Tuning a nanobody against the HscB J domain

The target was the J domain of the co-chaperone HscB homolog from Neisseria meningitidis serogroup C. Its site was mostly helical, with leucine, phenylalanine and methionine side chains lying among charged and polar ones.

Target sequence: QYFTLFRIEPAFDIDTENLEQTYRALAARFHPDKFASASAFEQKQAVMMSSTINDAYRTLKNPIDRAAYLLKT

Starting nanobody: EVQLVESGGGLVQPGGSLRLSCAASGRILDILRMAWYRQAPGKGRELVAGIIGETMPGYADSVKGRFTISRDNAKNTLYLQMNSLRPEDTAVYYCVAFALVRPDGSGRGGDYYEYWGQGTLVTVSS

The predicted pose of the binder on its target:
Amino acid sequence: QYFTLFRIEPAFDIDTENLEQTYRALAARFHPDKFASASAFEQKQAVMMSSTINDAYRTLKNPIDRAAYLLKT
Amino acid sequence: EVQLVESGGGLVQPGGSLRLSCAASGRILDILRMAWYRQAPGKGRELVAGIIGETMPGYADSVKGRFTISRDNAKNTLYLQMNSLRPEDTAVYYCVAFALVRPDGSGRGGDYYEYWGQGTLVTVSS
């Protein structure tokens, strides 16, 4: 669930500073540079994690997309 | 605090099966990823299987088709069904979780940490 990923209660109005801070921490954790010496499989898992984090962030950062996500869920 | 406890390891003959379990306990709000790593004697630690969220499993080529990772979300328990075991599967298997843990009095719903179990030994030998 996107809101839980960023430690945010589901709402139309959210703490965007917290969203940004959490996003930066998660993006850094799964950044490709952290996996340069890992197996191809582990690198792929990191890319999937990063993609999931980015999709969630883009959805929640935009107020229109955030509202649509809330109504769909 | 958060604790990961593995079980199910043991001695098994080639071609045999084992089912590993990893129970996660503590102040857990969400688990973003769980995984099994293994470390054979004299070798580095390698990722065997991982599951992102609840439904996106992935496997190393060396175990694909033989191992199945699954997760019981109600119990925060991770499983690894290992079939058609081979001597090269001999290793200590570690459970890993990237988890959001409960707040320590803050209003922000916790923080993310990576947790490792102590490992369970799997020996595949005749």

Residues are numbered sequentially along each chain, without an antibody scheme. Initially, the binder's CDR3 loop met target Leu5, Arg7, Leu26, Arg29 and Phe30, while CDR1, CDR2 and the framework covered target Thr4, Leu5, Phe41, Glu42, Met48 and Met49. All structures and binding changes here came from a model's predictions, not from measurements. Each step mutated the parent sequence, meaning the best design up to that point.

Step 1. The triple mutation R33L+I52W+F98W weakened predicted binding. Spread across all three CDRs, the original residues had touched target Met49 (Arg33), Met48 and Met49 (Ile52), and Leu26 and Phe30 (Phe98). Two tryptophans may have crowded these surfaces, but the variant could not be placed reliably.

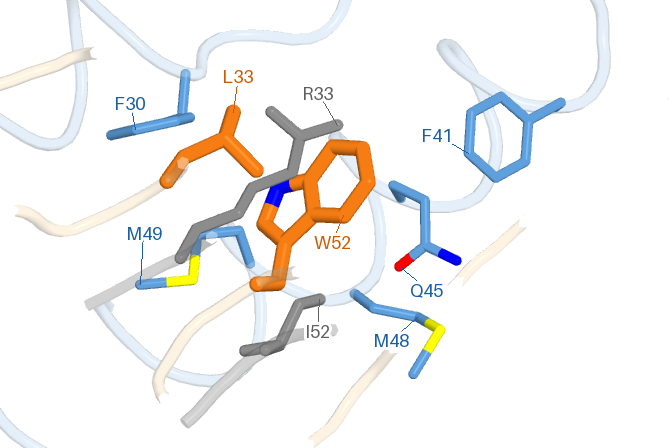
Binder I52W and R33L near target Gln45, Met48 and Met49, with old side chains gray, new ones orange and target residues blue. These views use one predicted model apiece and draw its polar contacts as dashes; some don't hold up in repeat predictions, and the text doesn't count them.

Step 2. The predicted consequence of M56V+G110D was weaker binding. In the parent sequence, CDR2 Met56 rested on target Met48, and the backbone of CDR3 Gly110 hydrogen-bonded to target Arg7. Valine has less reach and aspartate less backbone freedom, though no dependable structure showed whether either mattered.

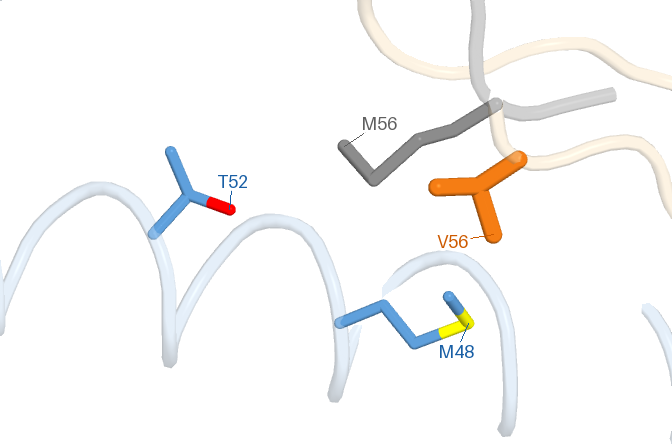
Binder M56V beside target Met48 and Thr52.

Step 3. Given T55K+E114D, the nanobody was expected to bind far better, and both mutations were carried forward. CDR2 position 55 had no lasting target contact as either residue, while CDR3 Asp114 kept the glutamate's salt bridge to target Arg29. The contacts did not explain so large a gain.

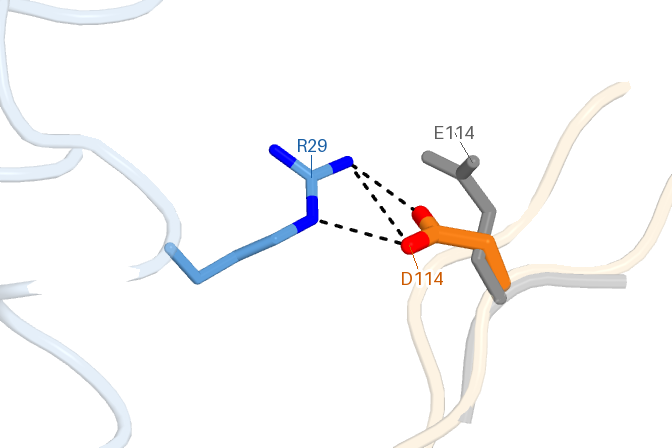
Binder E114D beside target Arg29.

Step 4. Computed binding by the G58W+G109Y variant fell far behind that of the parent sequence. CDR2 Gly58 had grazed target Phe41 and Gln45, and CDR3 Gly109 had grazed target Arg7. A large ring may have been hard to accommodate, but the variant's position on the target was uncertain.

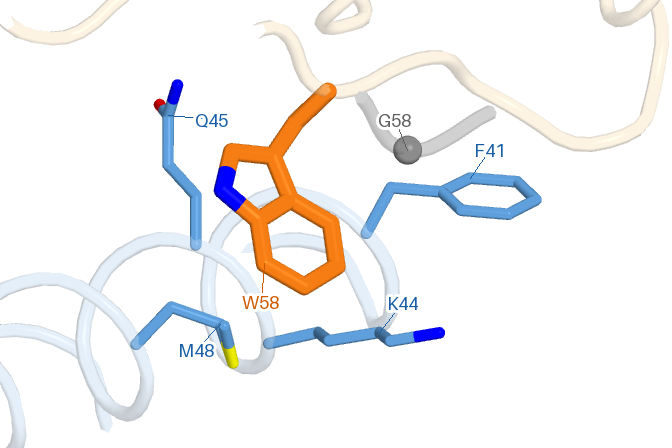
Binder G58W among target Phe41, Lys44, Gln45 and Met48.

Step 5. Next came G50P+F98Y+Y112P, and modelled binding worsened. The binder shifted, with CDR2 Pro50 against target Gln45. In CDR3, Tyr98 left target Leu26 and Phe30 and hydrogen-bonded to the backbone of target Ala25. Pro112 also met Ala25, losing the tyrosine's hydrogen bond to the target Leu5 backbone and its packing on Arg7, Thr22 and Leu26. New CDR1 bonds to target Arg7 apparently did not compensate.

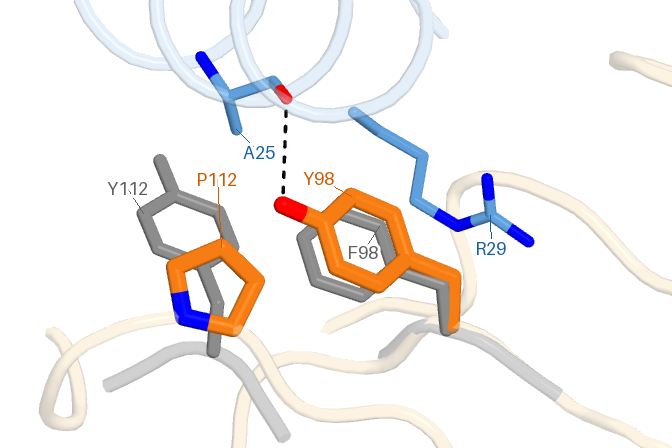
Binder F98Y and Y112P near target Ala25 and Arg29, with the old binder overlaid on the new pose.

Step 6. Under Y59F+F98I+Y112F, predicted binding was roughly preserved, and the parent sequence stayed. CDR2 position 59 still brushed target Phe41. In a shifted pose, binder Ile98 kept target Arg29 and Phe30 but lost Leu26, while Phe112 gave up the hydrogen bond and spread onto target Ala25 and Arg29. Contacts elsewhere came and went, perhaps cancelling out.

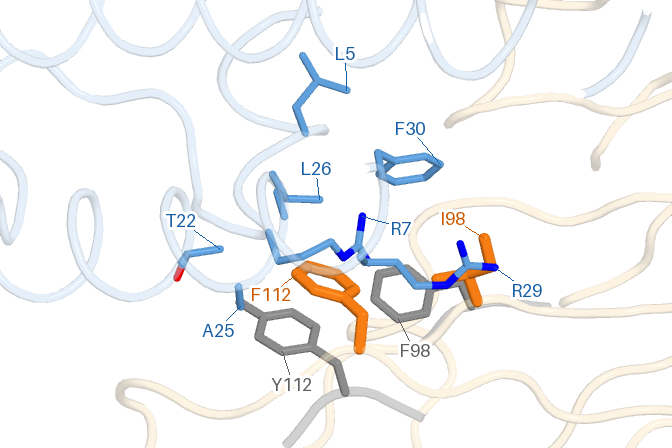
Binder Y112F and F98I near target Leu26, Arg29 and Phe30, with the old binder overlaid on the new pose.

Step 7. The loop mutations L32Q+G109N weakened computed binding. CDR1 Gln32 touched target Leu5 and Met49 as leucine had, and CDR3 Asn109 gained packing on target Arg7 and Asn18. One plausible cost was putting a polar amide between two greasy side chains.

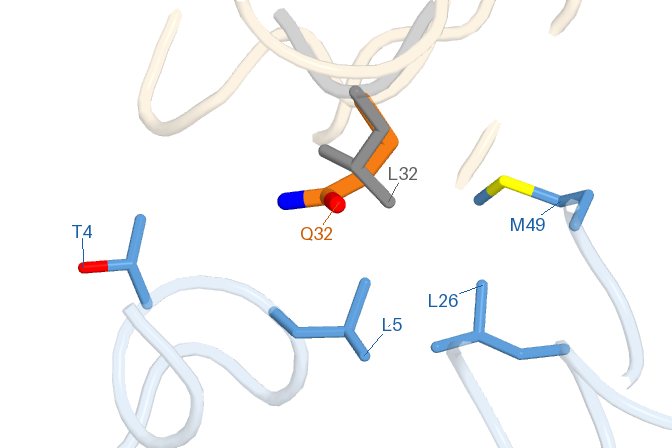
Binder L32Q near target Leu5 and Met49.

Step 8. The modelled result of D30T+Y112F was essentially unchanged binding, and neither mutation was kept. CDR1 Thr30 stayed against target Thr4. Binder Phe112 lay on target Leu5 and Leu26 without the tyrosine's hydrogen bond, suggesting again that the ring mattered more than its hydroxyl.

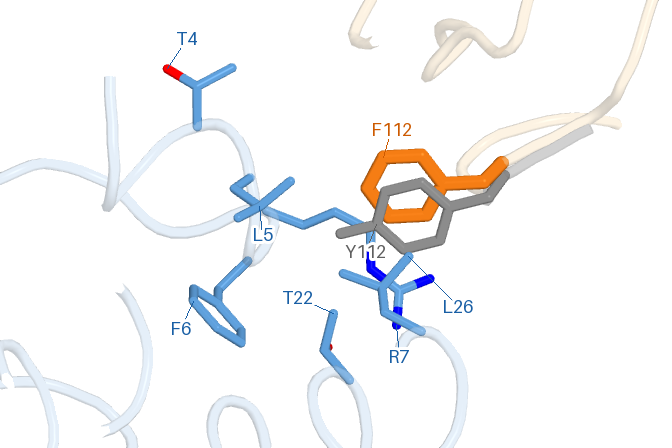
Binder Y112F near target Leu5, Arg7, Thr22 and Leu26.

Step 9. With F98A+G110R+Y112H in CDR3, the nanobody was expected to bind far worse. No trustworthy complex emerged. Alanine removed a ring that had covered target Leu26, Arg29 and Phe30, histidine offered Leu26 a smaller, more polar partner, and arginine added positive charge near target Arg7. Any of these could have hurt.

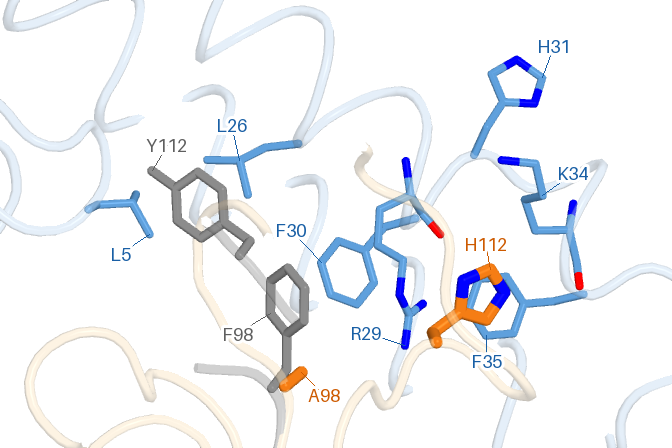
Binder Y112H and F98A near target Leu5, Leu26 and Phe30, overlaid on the earlier pose.

Step 10. Predicted binding by the G53L+G58S variant trailed that of the parent sequence. In CDR2, Leu53 just reached target Thr52, while Ser58 replaced glycine's glancing contacts with a hydrogen bond to target Gln45 and packing on Met48. These additions did not explain the decline, although the loop may have needed glycine's flexibility.

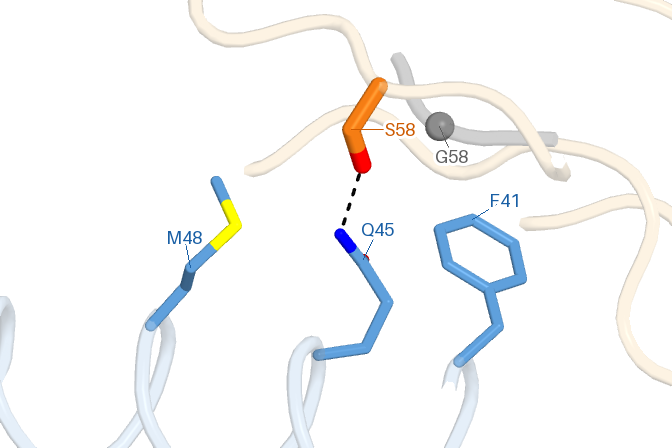
Binder G58S near target Phe41, Gln45 and Met48.

Step 11. Next came Y113N+D114E in CDR3, and computed binding held about level, leaving the parent sequence in place. Position 113 remained off the interface, Glu114 bridged to target Arg29, and binder Arg33 gained a hydrogen bond to target Gln45. Either acid could apparently serve, which cautioned against crediting step 3 to aspartate alone.

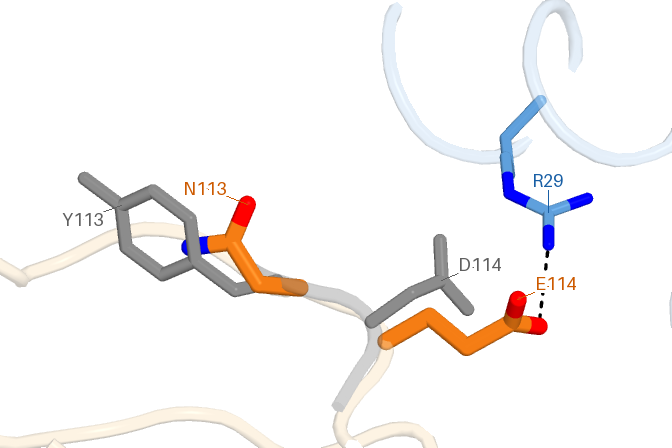
Binder D114E and Y113N with target Arg29.

Step 12. Under I52T+G109Y, modelled binding was impaired. CDR2 Thr52 kept target Met49 but lost the isoleucine's contact with Met48, while CDR3 Tyr109 settled against target Arg7 and Asn18. A smaller, polar residue probably suited the methionine pair less well, though its effect was not isolated.

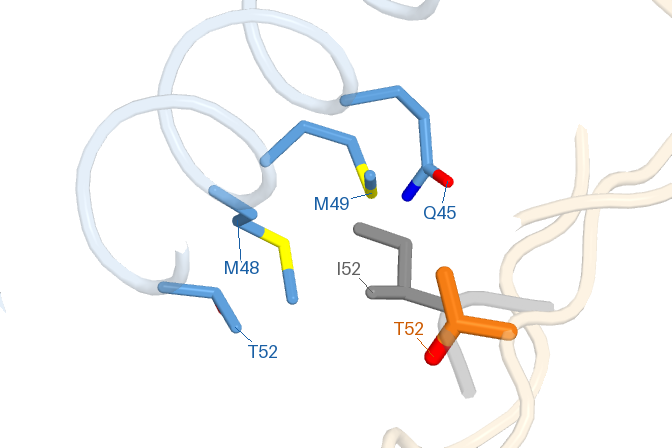
Binder I52T near target Met48 and Met49.

Step 13. The paired mutations G58S+D114E greatly weakened predicted binding. Binder Ser58 hydrogen-bonded to target Gln45 and leaned on Phe41, but this time Glu114 lost the salt bridge to target Arg29. Since glutamate had been tolerated in step 11, suspicion fell on the serine or the combination.

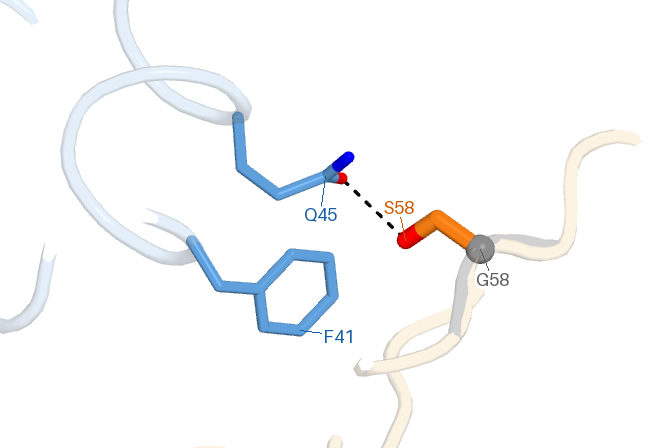
Binder G58S near target Phe41 and Gln45, with the old binder overlaid on the new pose.

Step 14. The computed consequence of G50L+L100D+Y112K was much weaker binding, with no reliable placement. CDR2 Gly50 had skimmed target Phe41 and Gln45, while CDR3 Leu100 and Tyr112 had both lain against target Arg7. Added bulk at 50, or charges replacing the two packing residues, may have disrupted the fit.

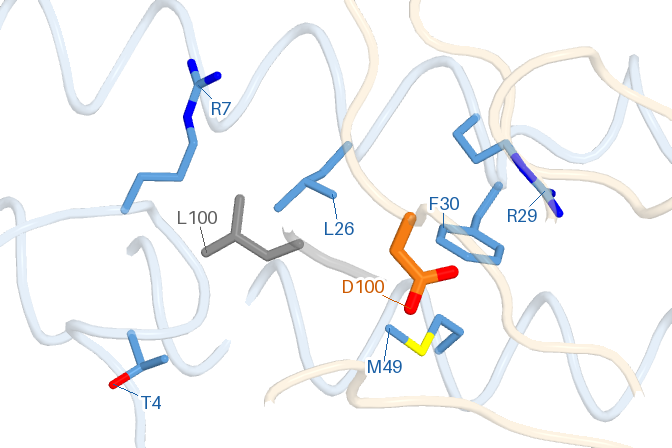
Binder L100D near target Thr4 and Arg7, overlaid on the earlier pose.

Step 15. Given G109L+D111E+Y112W, the nanobody was expected to bind better, and all three CDR3 mutations joined the parent sequence. Trp112 kept the hydrogen bond to the target Leu5 backbone and covered Leu5 and Leu26, a natural role for a broad ring with an NH donor. Leu109 and Glu111 only grazed target Arg7, so Asp111's salt bridge was gone. Elsewhere, binder Arg33 bonded to target Gln45 and Leu100 reached target Thr4. The credit could not be assigned to one mutation.

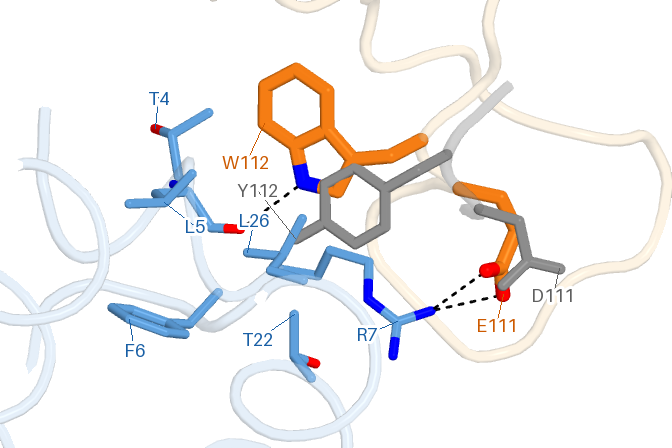
Binder Y112W and D111E near target Leu5, Arg7 and Leu26.

Step 16. Modelled binding by the M56L+Y59G variant fell far below that of the parent sequence. CDR2 Met56 had only lightly touched target Met48 and Thr52, as had Tyr59 with target Phe41. Such faint contacts did not explain the drop. Losing tyrosine may have loosened the binder's own structure, but no credible pose was available.

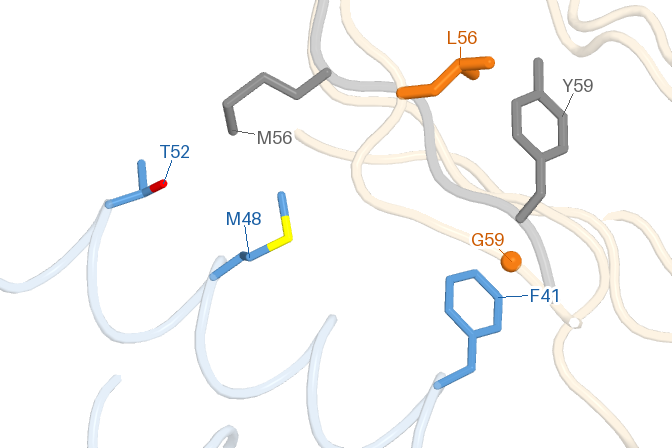
Binder M56L and Y59G near target Phe41, Met48 and Thr52, overlaid on the earlier pose.

Step 17. Next came R33L+R108T, and predicted binding worsened sharply. CDR1 Leu33 still met target Met49 but could not make arginine's hydrogen bond to target Gln45. CDR3 position 108 had no stable target contact before or after, making Arg33 the likelier loss.

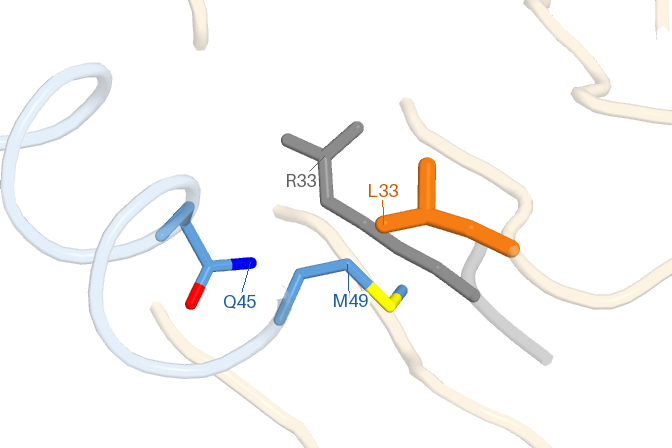
Binder R33L beside target Gln45 and Met49.

Step 18. Under D30L+R108Y, computed binding was improved, and both mutations were kept. CDR1 Leu30 retained target Thr4 and added Leu5, while CDR3 Tyr108 reached target loop residues Ile8 and Glu9, which arginine had not engaged. Both extended the packed surface, so either could have helped.

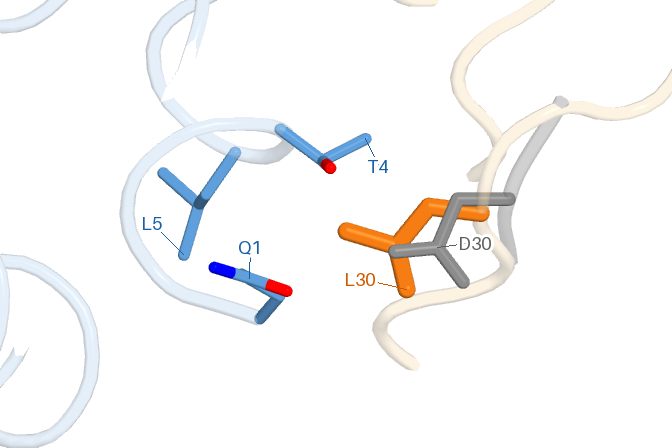
Binder D30L near target Gln1, Thr4 and Leu5.

The best design came from step 18 and carried D30L+T55K+R108Y+G109L+D111E+Y112W+E114D. It was predicted to bind far better than the starting nanobody, through a confidently modelled interface in which Glu111 formed a salt bridge with target Arg7.

Final sequence: EVQLVESGGGLVQPGGSLRLSCAASGRILLILRMAWYRQAPGKGRELVAGIIGEKMPGYADSVKGRFTISRDNAKNTLYLQMNSLRPEDTAVYYCVAFALVRPDGSGYLGEWYDYWGQGTLVTVSS

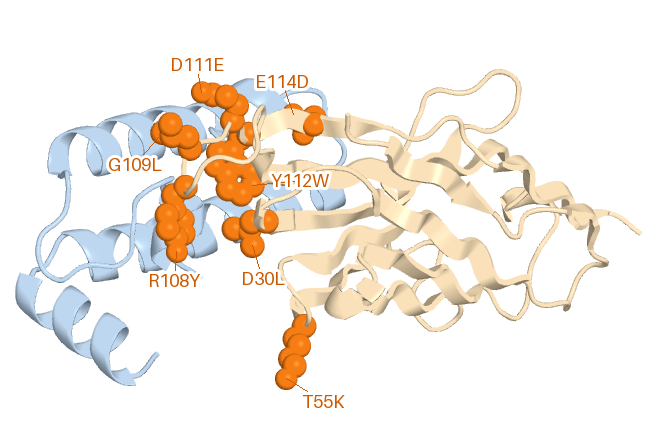
The final complex, with the target pale blue, the binder pale orange and side chains that differ from the start as orange spheres.

The predictions favored hydrophobic cover for the target's leucines and methionines: binder Leu30 and Leu32 at target Leu5, Ile52 across target Met48 and Met49, a sizeable nonpolar residue at 98 by target Phe30, and a large aromatic at 112 over target Leu5 and Leu26. Binder Tyr108 extended the packing to target Ile8. Polar partners completed the interface, with binder Arg33 meeting target Gln45, the Gly110 backbone and an acid at 111 meeting target Arg7, and an acid at 114 meeting target Arg29. Framework Tyr37, Leu47 and Ala60 lay against target Phe41 and Glu42 but were never varied.

Because mutations always came in groups, the cautions remained inferences. The predictions argued against polar residues at binder positions 32 and 52, leucine at 33, and proline, histidine or lysine at 112. They also favored keeping Met56, an aromatic at 59, and the glycines at 50, 53, 58 and 110, even where a larger side chain offered an extra contact.